# Design review: a nanobody against a DUF86 protein

The target is a DUF86 domain-containing protein from Cyanophyceae.

Target sequence: MNQHAEEIYKGLVKSGAIGSLKRDILLEAAVDVDYIVHIYSRIKTFSFEATSHTVDLTFQVVKDLCTKGLCNYAMWGDGPDSIERLQIADSQLYREISDYESLIFNRFLVTTELGDQWVLRYQTMIKEL

Starting nanobody, numbered sequentially rather than by an antibody scheme: EVQLVESGGGTVQPGGSLRLSCEVSGTFFSIFRRGWDRQAPGKQRELVATIRGRDDIKYADSVKGRFAISRDKDKNTVYLEMNNLKPEDTAVYYCDVFYRRLGSDGYRSSWGQGTQVTVSS

The two are predicted to dock like this:
Amino acid sequence: MNQHAEEIYKGLVKSGAIGSLKRDILLEAAVDVDYIVHIYSRIKTFSFEATSHTVDLTFQVVKDLCTKGLCNYAMWGDGPDSIERLQIADSQLYREISDYESLIFNRFLVTTELGDQWVLRYQTMIKEL
Amino acid sequence: EVQLVESGGGTVQPGGSLRLSCEVSGTFFSIFRRGWDRQAPGKQRELVATIRGRDDIKYADSVKGRFAISRDKDKNTVYLEMNNLKPEDTAVYYCDVFYRRLGSDGYRSSWGQGTQVTVSS
């Protein structure tokens, strides 16, 4: 991620926009897969500055969730009921996010067991408020 | 353990309409695909409609433009609206899901016992 995009990302973290997005991604995984194109589209609307750097910002969000062990980057497999978790290098992940045609309905995040535990803990906390 | 209960089947005349419902309950974490299959007497089970994730919808060619799949996110309910029904739509209709179990990385498919749809004059 270039230095300007990194500065924008840090500002969005400070404002709470990235934290809210990551929460929403994890909560959505409780009922659906989280398609990369939908994450991309939401980031694109954060600001004029975010629009110019949507690929870099999307890459950073996806990488952060995967590196923390909360999500896997995945696609639909060959079988009728098959999900394939992808173990790919950062450079390949960036190229795939850069190619918006590959994002249509065939790349998404799924939660890990750790991500599942985060969601259940969050839902329990909200019920107790 | 996932349980699926289909409803809304019945007998209609050609050109009629029906709305099938499927309630999904039990122990699951995430449902990745929801769908409807059908099986007519003496024929193989046939995919009718699927919705993967939030909005990836596909239909069999034979029902395109006549059938509509939808879901209620909050109730874990799947619907199939069937319009302009034809005698060849006569079958048992099965709701199915592809999901992840609580506390597991394992994925599973489950289906209900079906609901009969009969289109006859």

All structures and binding outcomes here are computed predictions of the interface, with no experiment behind them.

## Trial 1: R34H/D56Y

In the nanobody, CDR1 Arg34 forms a salt bridge with target Asp32, and CDR2 Asp56 rests against target Phe105. The R34H/D56Y change is predicted to hurt binding, so the starting design remains the baseline. The variant has no reliable bound arrangement. A shorter, mostly uncharged histidine may lose the bridge, or tyrosine may be too bulky.

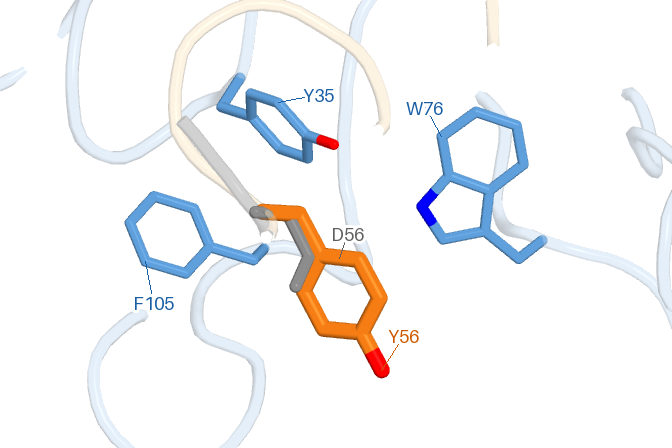
D56Y, with the old side chain in gray, the new one in orange, and target Tyr35, Trp76 and Phe105 in blue. In every panel, a dashed line is a polar contact in that particular model; the discussion ignores those that don't recur across predictions.

## Trial 2: G53R/F98L

CDR2 Gly53 grazes target Asp32, Val33, Tyr35 and Trp76, while CDR3 Phe98 packs against target Asp81, Ser82 and Ile83. The predicted outcome is a loss of affinity, and both mutations are dropped. The complex cannot be placed with confidence. Arginine may not fit where glycine sits, and leucine may cover less surface than the ring.

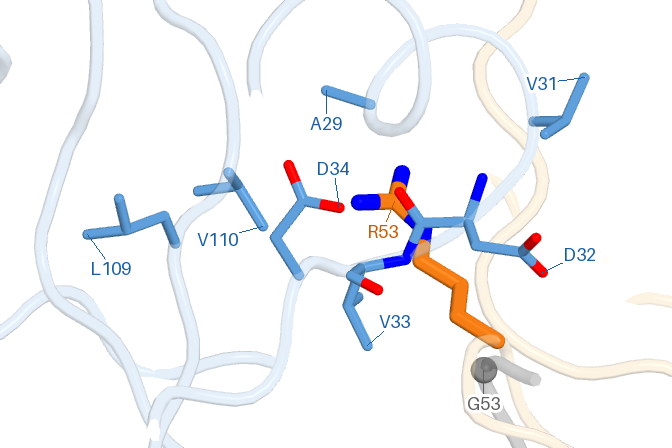
G53R laid onto the baseline pose, near target Val31, Asp32, Val33 and Val110.

## Trial 3: G53Y/F98Y

Tyrosines replace the nanobody's Gly53, near target Val33 and Trp76, and Phe98, against target Asp81 to Ile83. According to the model, G53Y/F98Y likely diminishes binding, and the baseline stands. No dependable pose emerges. Both large replacements for Gly53 fare poorly, which suggests limited room, although each comes with a change at position 98.

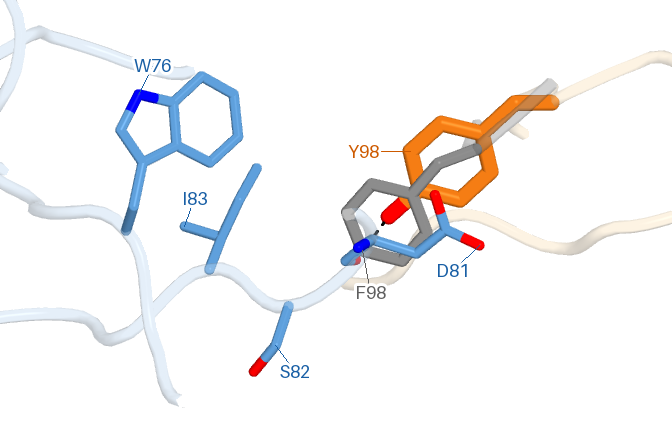
F98Y beside target Trp76, Asp81, Ser82 and Ile83.

## Trial 4: R52F/R100T

CDR2 Arg52 lies against target Trp76. CDR3 Arg100 hydrogen-bonds to the side chain and backbone of target Thr111 and pairs with target Asp116. Predicted affinity following R52F/R100T turns out lower, so both arginines stay. The new contacts are uncertain. Threonine lacks the reach and charge to reproduce Arg100's network, a plausible cost that cannot be separated from R52F.

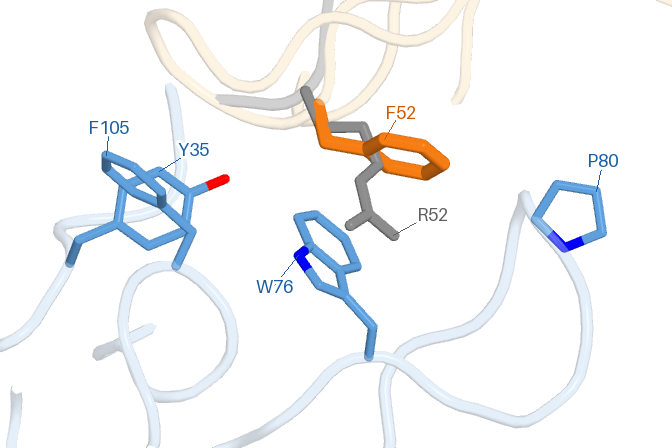
R52F among target Tyr35, Trp76, Pro80 and Phe105.

## Trial 5: D105S

CDR3 Asp105 makes only glancing contact with target Arg85 and Glu113. Introducing D105S is expected to raise binding, and it enters the baseline.

Ser105 merely brushes target Glu113, but packing shifts elsewhere. Nanobody Leu102 takes over target Ala30 and Asp116 from nanobody Phe29, which also leaves target Val119, and nanobody Phe28 meets target Leu120. Removing a negative charge near a glutamate may let CDR3 settle more favorably.

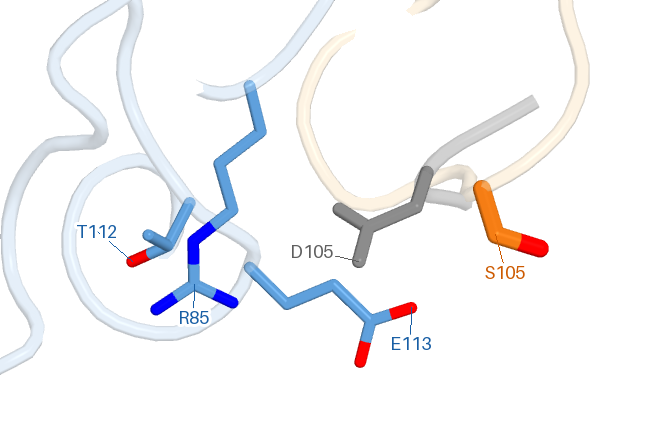
D105S near target Arg85, Thr112 and Glu113.

## Trial 6: F28Y

CDR1 Phe28 rests on Leu120 and Gln123 of a target helix. Modelled binding under F28Y is roughly preserved, and the baseline keeps phenylalanine. Tyr28 stays on target Leu120 and gains a hydrogen bond to target Lys127, but no longer packs against target Gln123. The exchange may simply balance, especially as water competes for such hydrogen bonds.

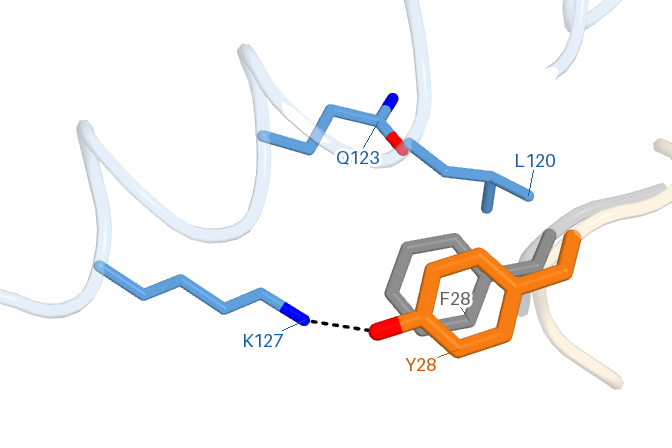
F28Y alongside target Leu120, Gln123 and Lys127.

## Trial 7: F29L/D56N

In this baseline, nanobody Phe29 only skims target Ala30 and Val31, and Asp56 of CDR2 lightly touches target Trp76. The F29L/D56N change helps predicted binding, and both mutations carry forward.

Leu29 remains marginal. Asn56 packs against target Phe105 and hydrogen-bonds to its backbone, while nanobody Asp55 regains a hydrogen bond to target His38 that the starting design has. Unlike a carboxylate, an amide can donate a hydrogen bond, which makes D56N the likelier contributor, though it is not tested alone.

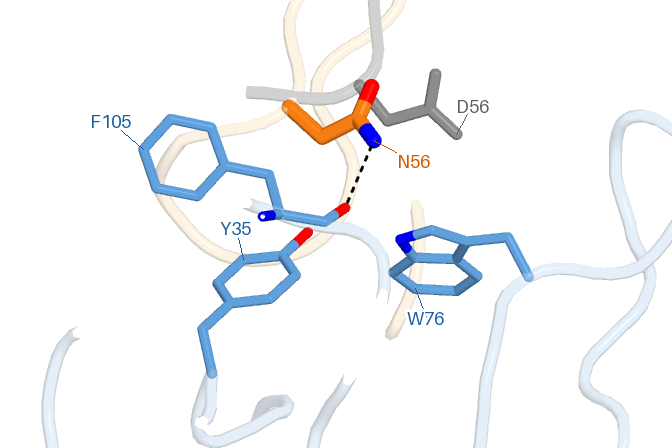
D56N beside target Tyr35, Trp76 and Phe105.

## Trial 8: R54S

CDR2 Arg54 lies along target Glu28 and forms a salt bridge with it. The prediction for R54S is a loss of affinity, so arginine stays.

Ser54 only grazes target Tyr35. The nanobody also loses its Arg34 bridge to target Asp32, its Asp55 bond to target His38 and its Phe98 packing against target Ile83. Framework Lys73 picks up target Glu28 and nanobody Asn56 meets target Trp76, evidently without compensating. A long, positive side chain appears to suit this acidic patch.

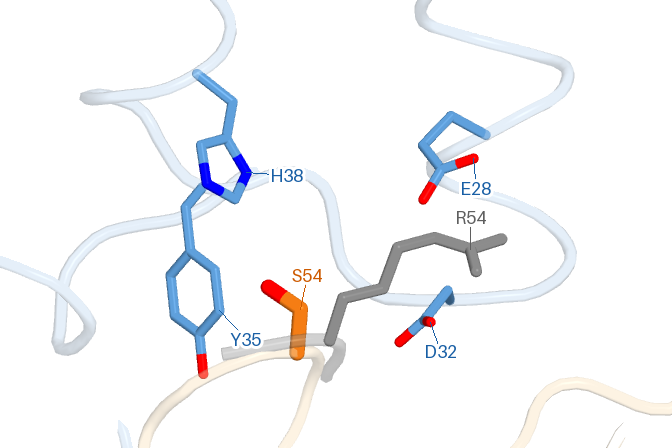
R54S with target Glu28, Asp32, Tyr35 and His38.

## Trial 9: F32N/F98Y

CDR1 Phe32 sits among target Val33, Trp76, Ile83 and Val110, and nanobody Phe98 covers target Asp81 to Ile83. The model indicates that F32N/F98Y likely diminishes binding greatly, and neither mutation is kept. The binding mode is unresolved. A small, polar asparagine probably suits this hydrophobic patch poorly, although F98Y, also present in trial 3, may share the blame.

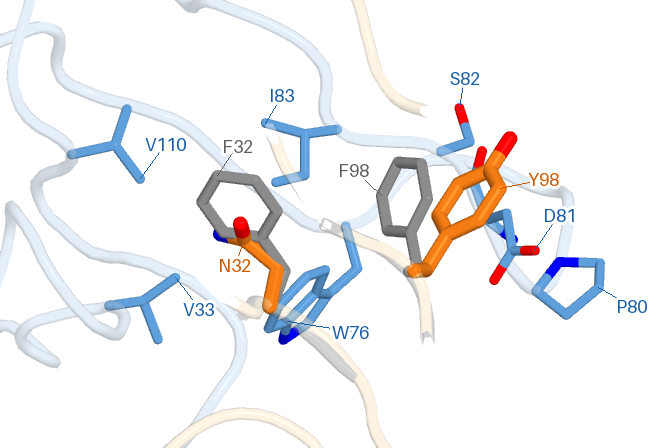
F32N/F98Y laid onto the baseline pose, with target Val33, Trp76, Asp81, Ile83 and Val110.

## Trial 10: Y107E

CDR3 Tyr107 has only slight contact with target Ile83 in this baseline. Computed affinity following Y107E turns out far lower, and tyrosine is retained. There is no trustworthy pose, and the slight original contact does not explain so large a loss. Glutamate may be unwelcome beside the target's hydrophobic Ile83 and acidic Asp81.

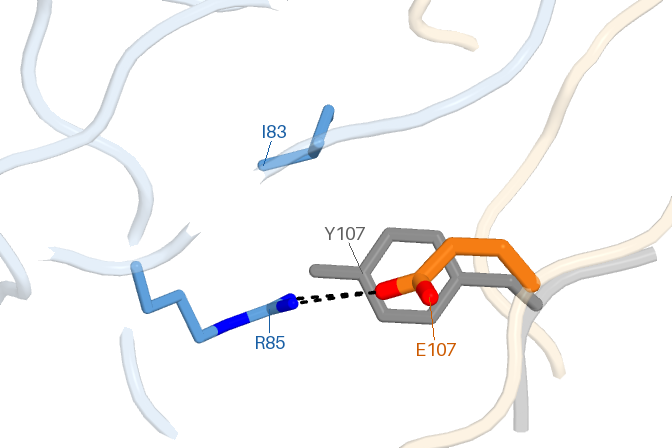
Y107E near target Ile83 and Arg85.

## Trial 11: I31V/F32Y

CDR1 Ile31 shares a backbone-to-backbone hydrogen bond with target Val31, and its neighbor Phe32 contacts target Val33, Trp76, Ile83 and Val110. Introducing I31V/F32Y is predicted to leave binding about intact, and the baseline is unchanged. All these contacts persist, probably because the backbone bond does not need isoleucine's extra carbon and tyrosine keeps the aromatic ring.

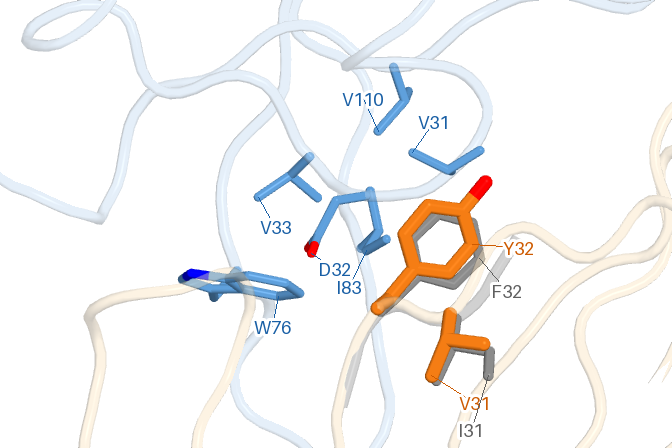
I31V/F32Y with target Val31, Val33, Trp76, Ile83 and Val110.

## Trial 12: R52M/L102K

Nanobody Arg52 leans on target Trp76 and bonds through its backbone to target Tyr35. CDR3 Leu102 packs against target Ala30, Asp116 and Leu120. Predicted binding under R52M/L102K is severely impaired, and the pair is discarded. The model finds no convincing placement. Lysine may bury a charge against largely nonpolar helix surfaces, but losing Arg52, as in trial 4, could also matter.

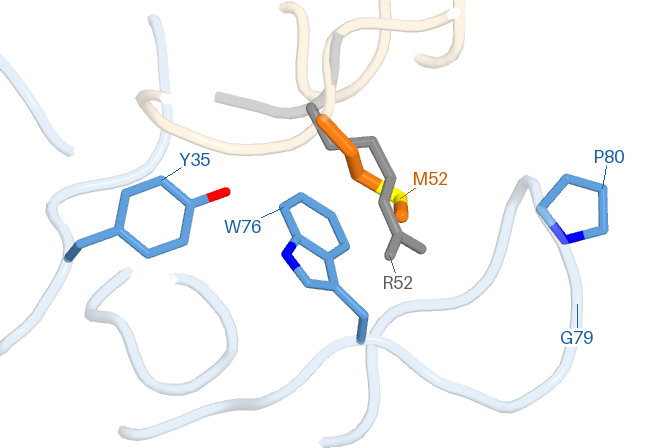
R52M laid onto the baseline pose, near target Tyr35, Trp76, Gly79 and Pro80.

## Trial 13: S30I/S109T

CDR1 Ser30 hydrogen-bonds to the backbone of target Ala30 and rests on target Val31. CDR3 Ser109 hydrogen-bonds to target Asp81. The S30I/S109T change is predicted to help binding greatly, and it becomes the baseline.

Ile30 packs against target Ala30 and Val31, and Thr109 keeps serine's bond. Nanobody Arg54 gains packing against target Asp32, and nanobody Tyr107 bonds to target Arg85. The nanobody gives up its Phe32 contact with target Val110, its Arg34 bridge to target Asp32 and its Arg100 bond to the backbone of target Thr111. Better hydrophobic coverage by Ile30 is a plausible reason for the gain, but neither mutation is isolated.

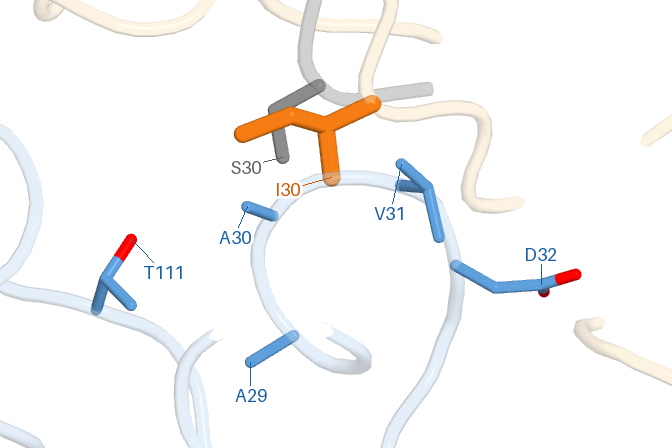
S30I beside target Ala29, Ala30, Val31, Asp32 and Thr111.

## Trial 14: F98K/L102I

In CDR3, Phe98 lies against target Asp81 and Ile83, while Leu102 contacts target Ala30, Asp116, Val119 and Leu120. The predicted outcome is a large loss of affinity, and the baseline holds. New contacts cannot be assigned reliably. Lysine may be a poor substitute for the ring despite the nearby aspartate, and isoleucine's branching close to the backbone may spoil leucine's fit.

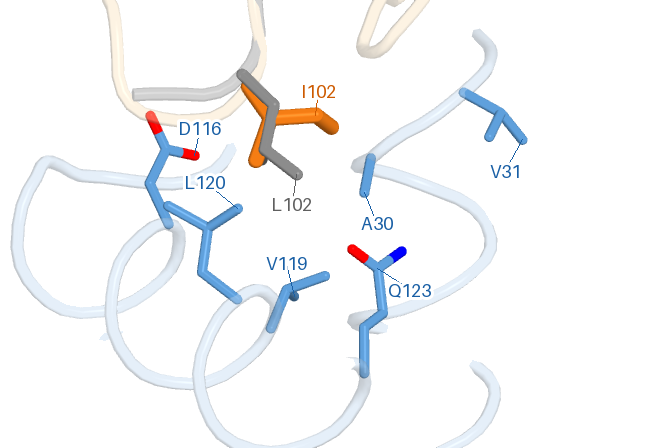
L102I laid onto the baseline pose, among target Ala30, Asp116, Val119 and Leu120.

## Trial 15: N56Q

Nanobody Asn56 packs against target Phe105 and bonds to its backbone. From what the model says, N56Q likely diminishes binding, so asparagine stays.

Gln56 keeps the bond but loses the packing. The nanobody gains contacts with target Asp32, His38 and Val110, yet loses its Ile30 packing and Ile31 backbone bond to target Val31, plus its Arg52 backbone bond to target Tyr35. The extra methylene may push the loops out of alignment.

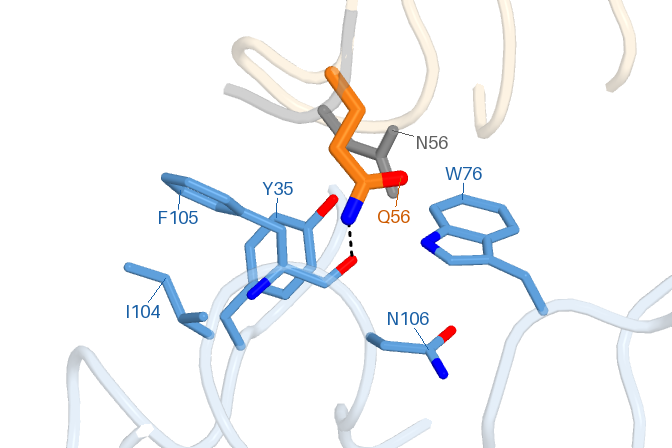
N56Q with target Tyr35, Trp76, Ile104, Phe105 and Asn106.

## Trial 16: F32W/Y107R

Nanobody Phe32 contacts target Val33, Trp76 and Ile83. CDR3 Tyr107 rests on target Ile83 and hydrogen-bonds to target Arg85. Modelled affinity following F32W/Y107R turns out much lower, and neither mutation carries forward.

Trp32 keeps the same partners, but Arg107 only brushes target Asp81 and Ile83. Despite new contacts with target Trp76, Gly77 and Pro80, CDR2 loses its bonds to target His38 and Phe105 and its packing against target Asp32. Target Arg85 may repel the new arginine, and the larger indole may displace CDR2.

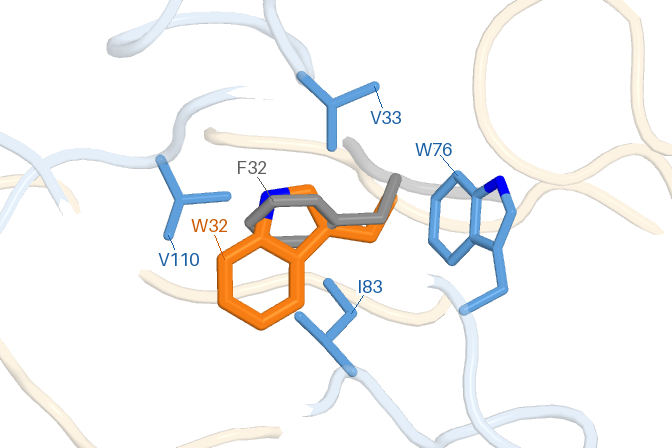
F32W among target Val33, Trp76, Ile83 and Val110.

## Trial 17: L29Y/F32Y

In CDR1, Leu29 skims target Ala30 and Val31, while Phe32 sits against target Val33, Trp76 and Ile83. Introducing L29Y/F32Y is expected to lower binding sharply, leaving the baseline in place.

Both tyrosines keep their predecessors' contacts. However, the nanobody's backbone bonds to target Val31 and Tyr35 disappear, as does its Arg54 packing against target Asp32, while other contacts form with target Asp32, Gly77 and Pro80. Because F32Y is tolerated in trial 11, suspicion falls on L29Y, although the baseline and the accompanying mutation both differ.

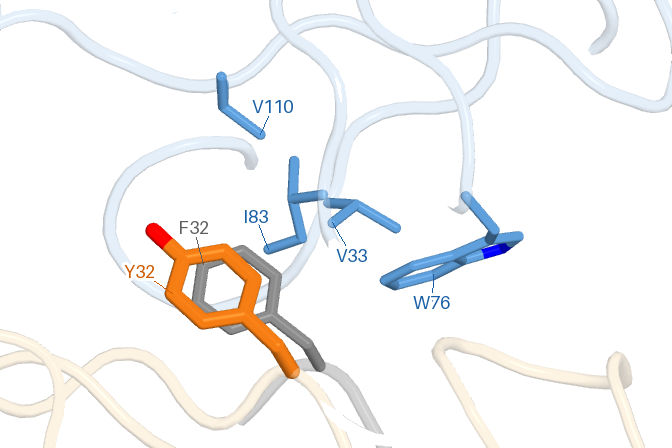
F32Y among target Val33, Trp76, Ile83 and Val110.

## Trial 18: R33Y/F98N

CDR1 Arg33 forms a salt bridge with target Asp81, and CDR3 Phe98 covers target Asp81 and Ile83. Predicted binding under R33Y/F98N is heavily impaired, and the pair is dropped. The bound geometry is too uncertain to interpret. Removing both a charge pair and aromatic packing probably undermines the hold on this target loop.

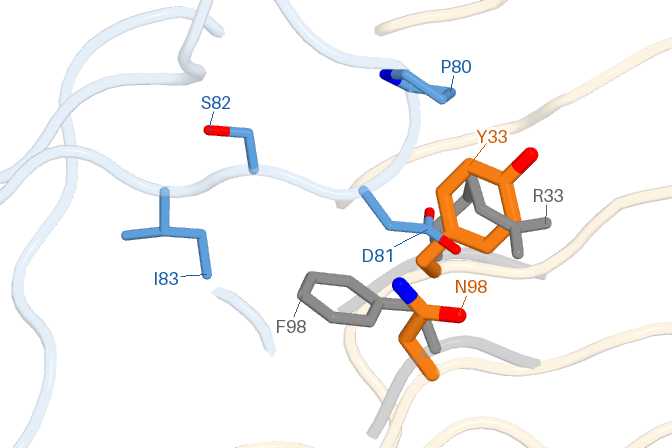
R33Y/F98N laid onto the baseline pose, beside target Pro80, Asp81, Ser82 and Ile83.

## What this target wants from a binder

The best design comes from trial 13 and carries F29L/S30I/D56N/D105S/S109T. Its interface is modelled with confidence, and its predicted binding is far better than that of the starting design.

Final nanobody: EVQLVESGGGTVQPGGSLRLSCEVSGTFLIIFRRGWDRQAPGKQRELVATIRGRDNIKYADSVKGRFAISRDKDKNTVYLEMNNLKPEDTAVYYCDVFYRRLGSSGYRTSWGQGTQVTVSS

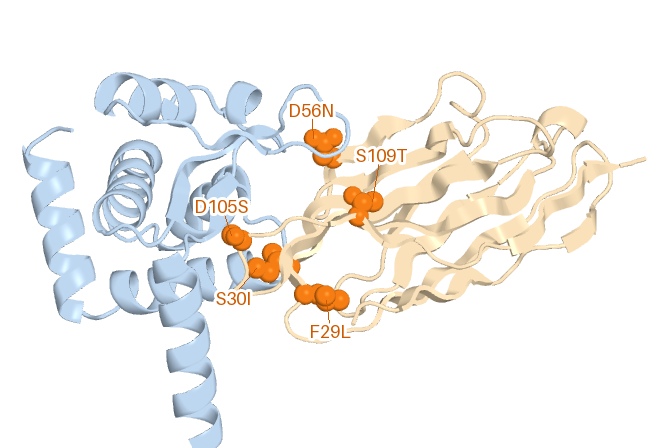
The final complex, with the target in pale blue, the nanobody in pale orange and the side chains that differ from the start as orange spheres.

The predictions favor nonpolar coverage of two regions. Against target Val33, Trp76 and Ile83, they favor aromatic rings at nanobody positions 32, 98 and 107. Against the target helices bearing Ala30, Val31, Val119 and Leu120, they favor the nanobody's aliphatic Ile30 and Leu102, with phenylalanine or tyrosine at position 28.

Around this packing, they favor arginines facing the target's acids: nanobody Arg33 with target Asp81, Arg54 with target Glu28 and Asp32, framework Arg71 with target Asp32, and Arg100 with target Asp116. The bridge from nanobody Arg34 appears dispensable. Compact polar residues suit the nanobody elsewhere: Asp55 facing target His38, Asn56 facing target Phe105, Thr109 facing target Asp81, and a neutral Ser105. The backbone bonds from nanobody Ile31 and Arg52 also seem worth preserving.

Single mutations in the nanobody argue against aspartate at 105, glutamate at 107, serine at 54 and glutamine at 56. The predictions also disfavor bulk at 53, tyrosine at 29, asparagine or tryptophan at 32, and the replacements tried for Arg33, Arg52, Phe98, Arg100 and Leu102. Those warnings, like the case for Ile30, rest on paired mutations and are less certain for any one position.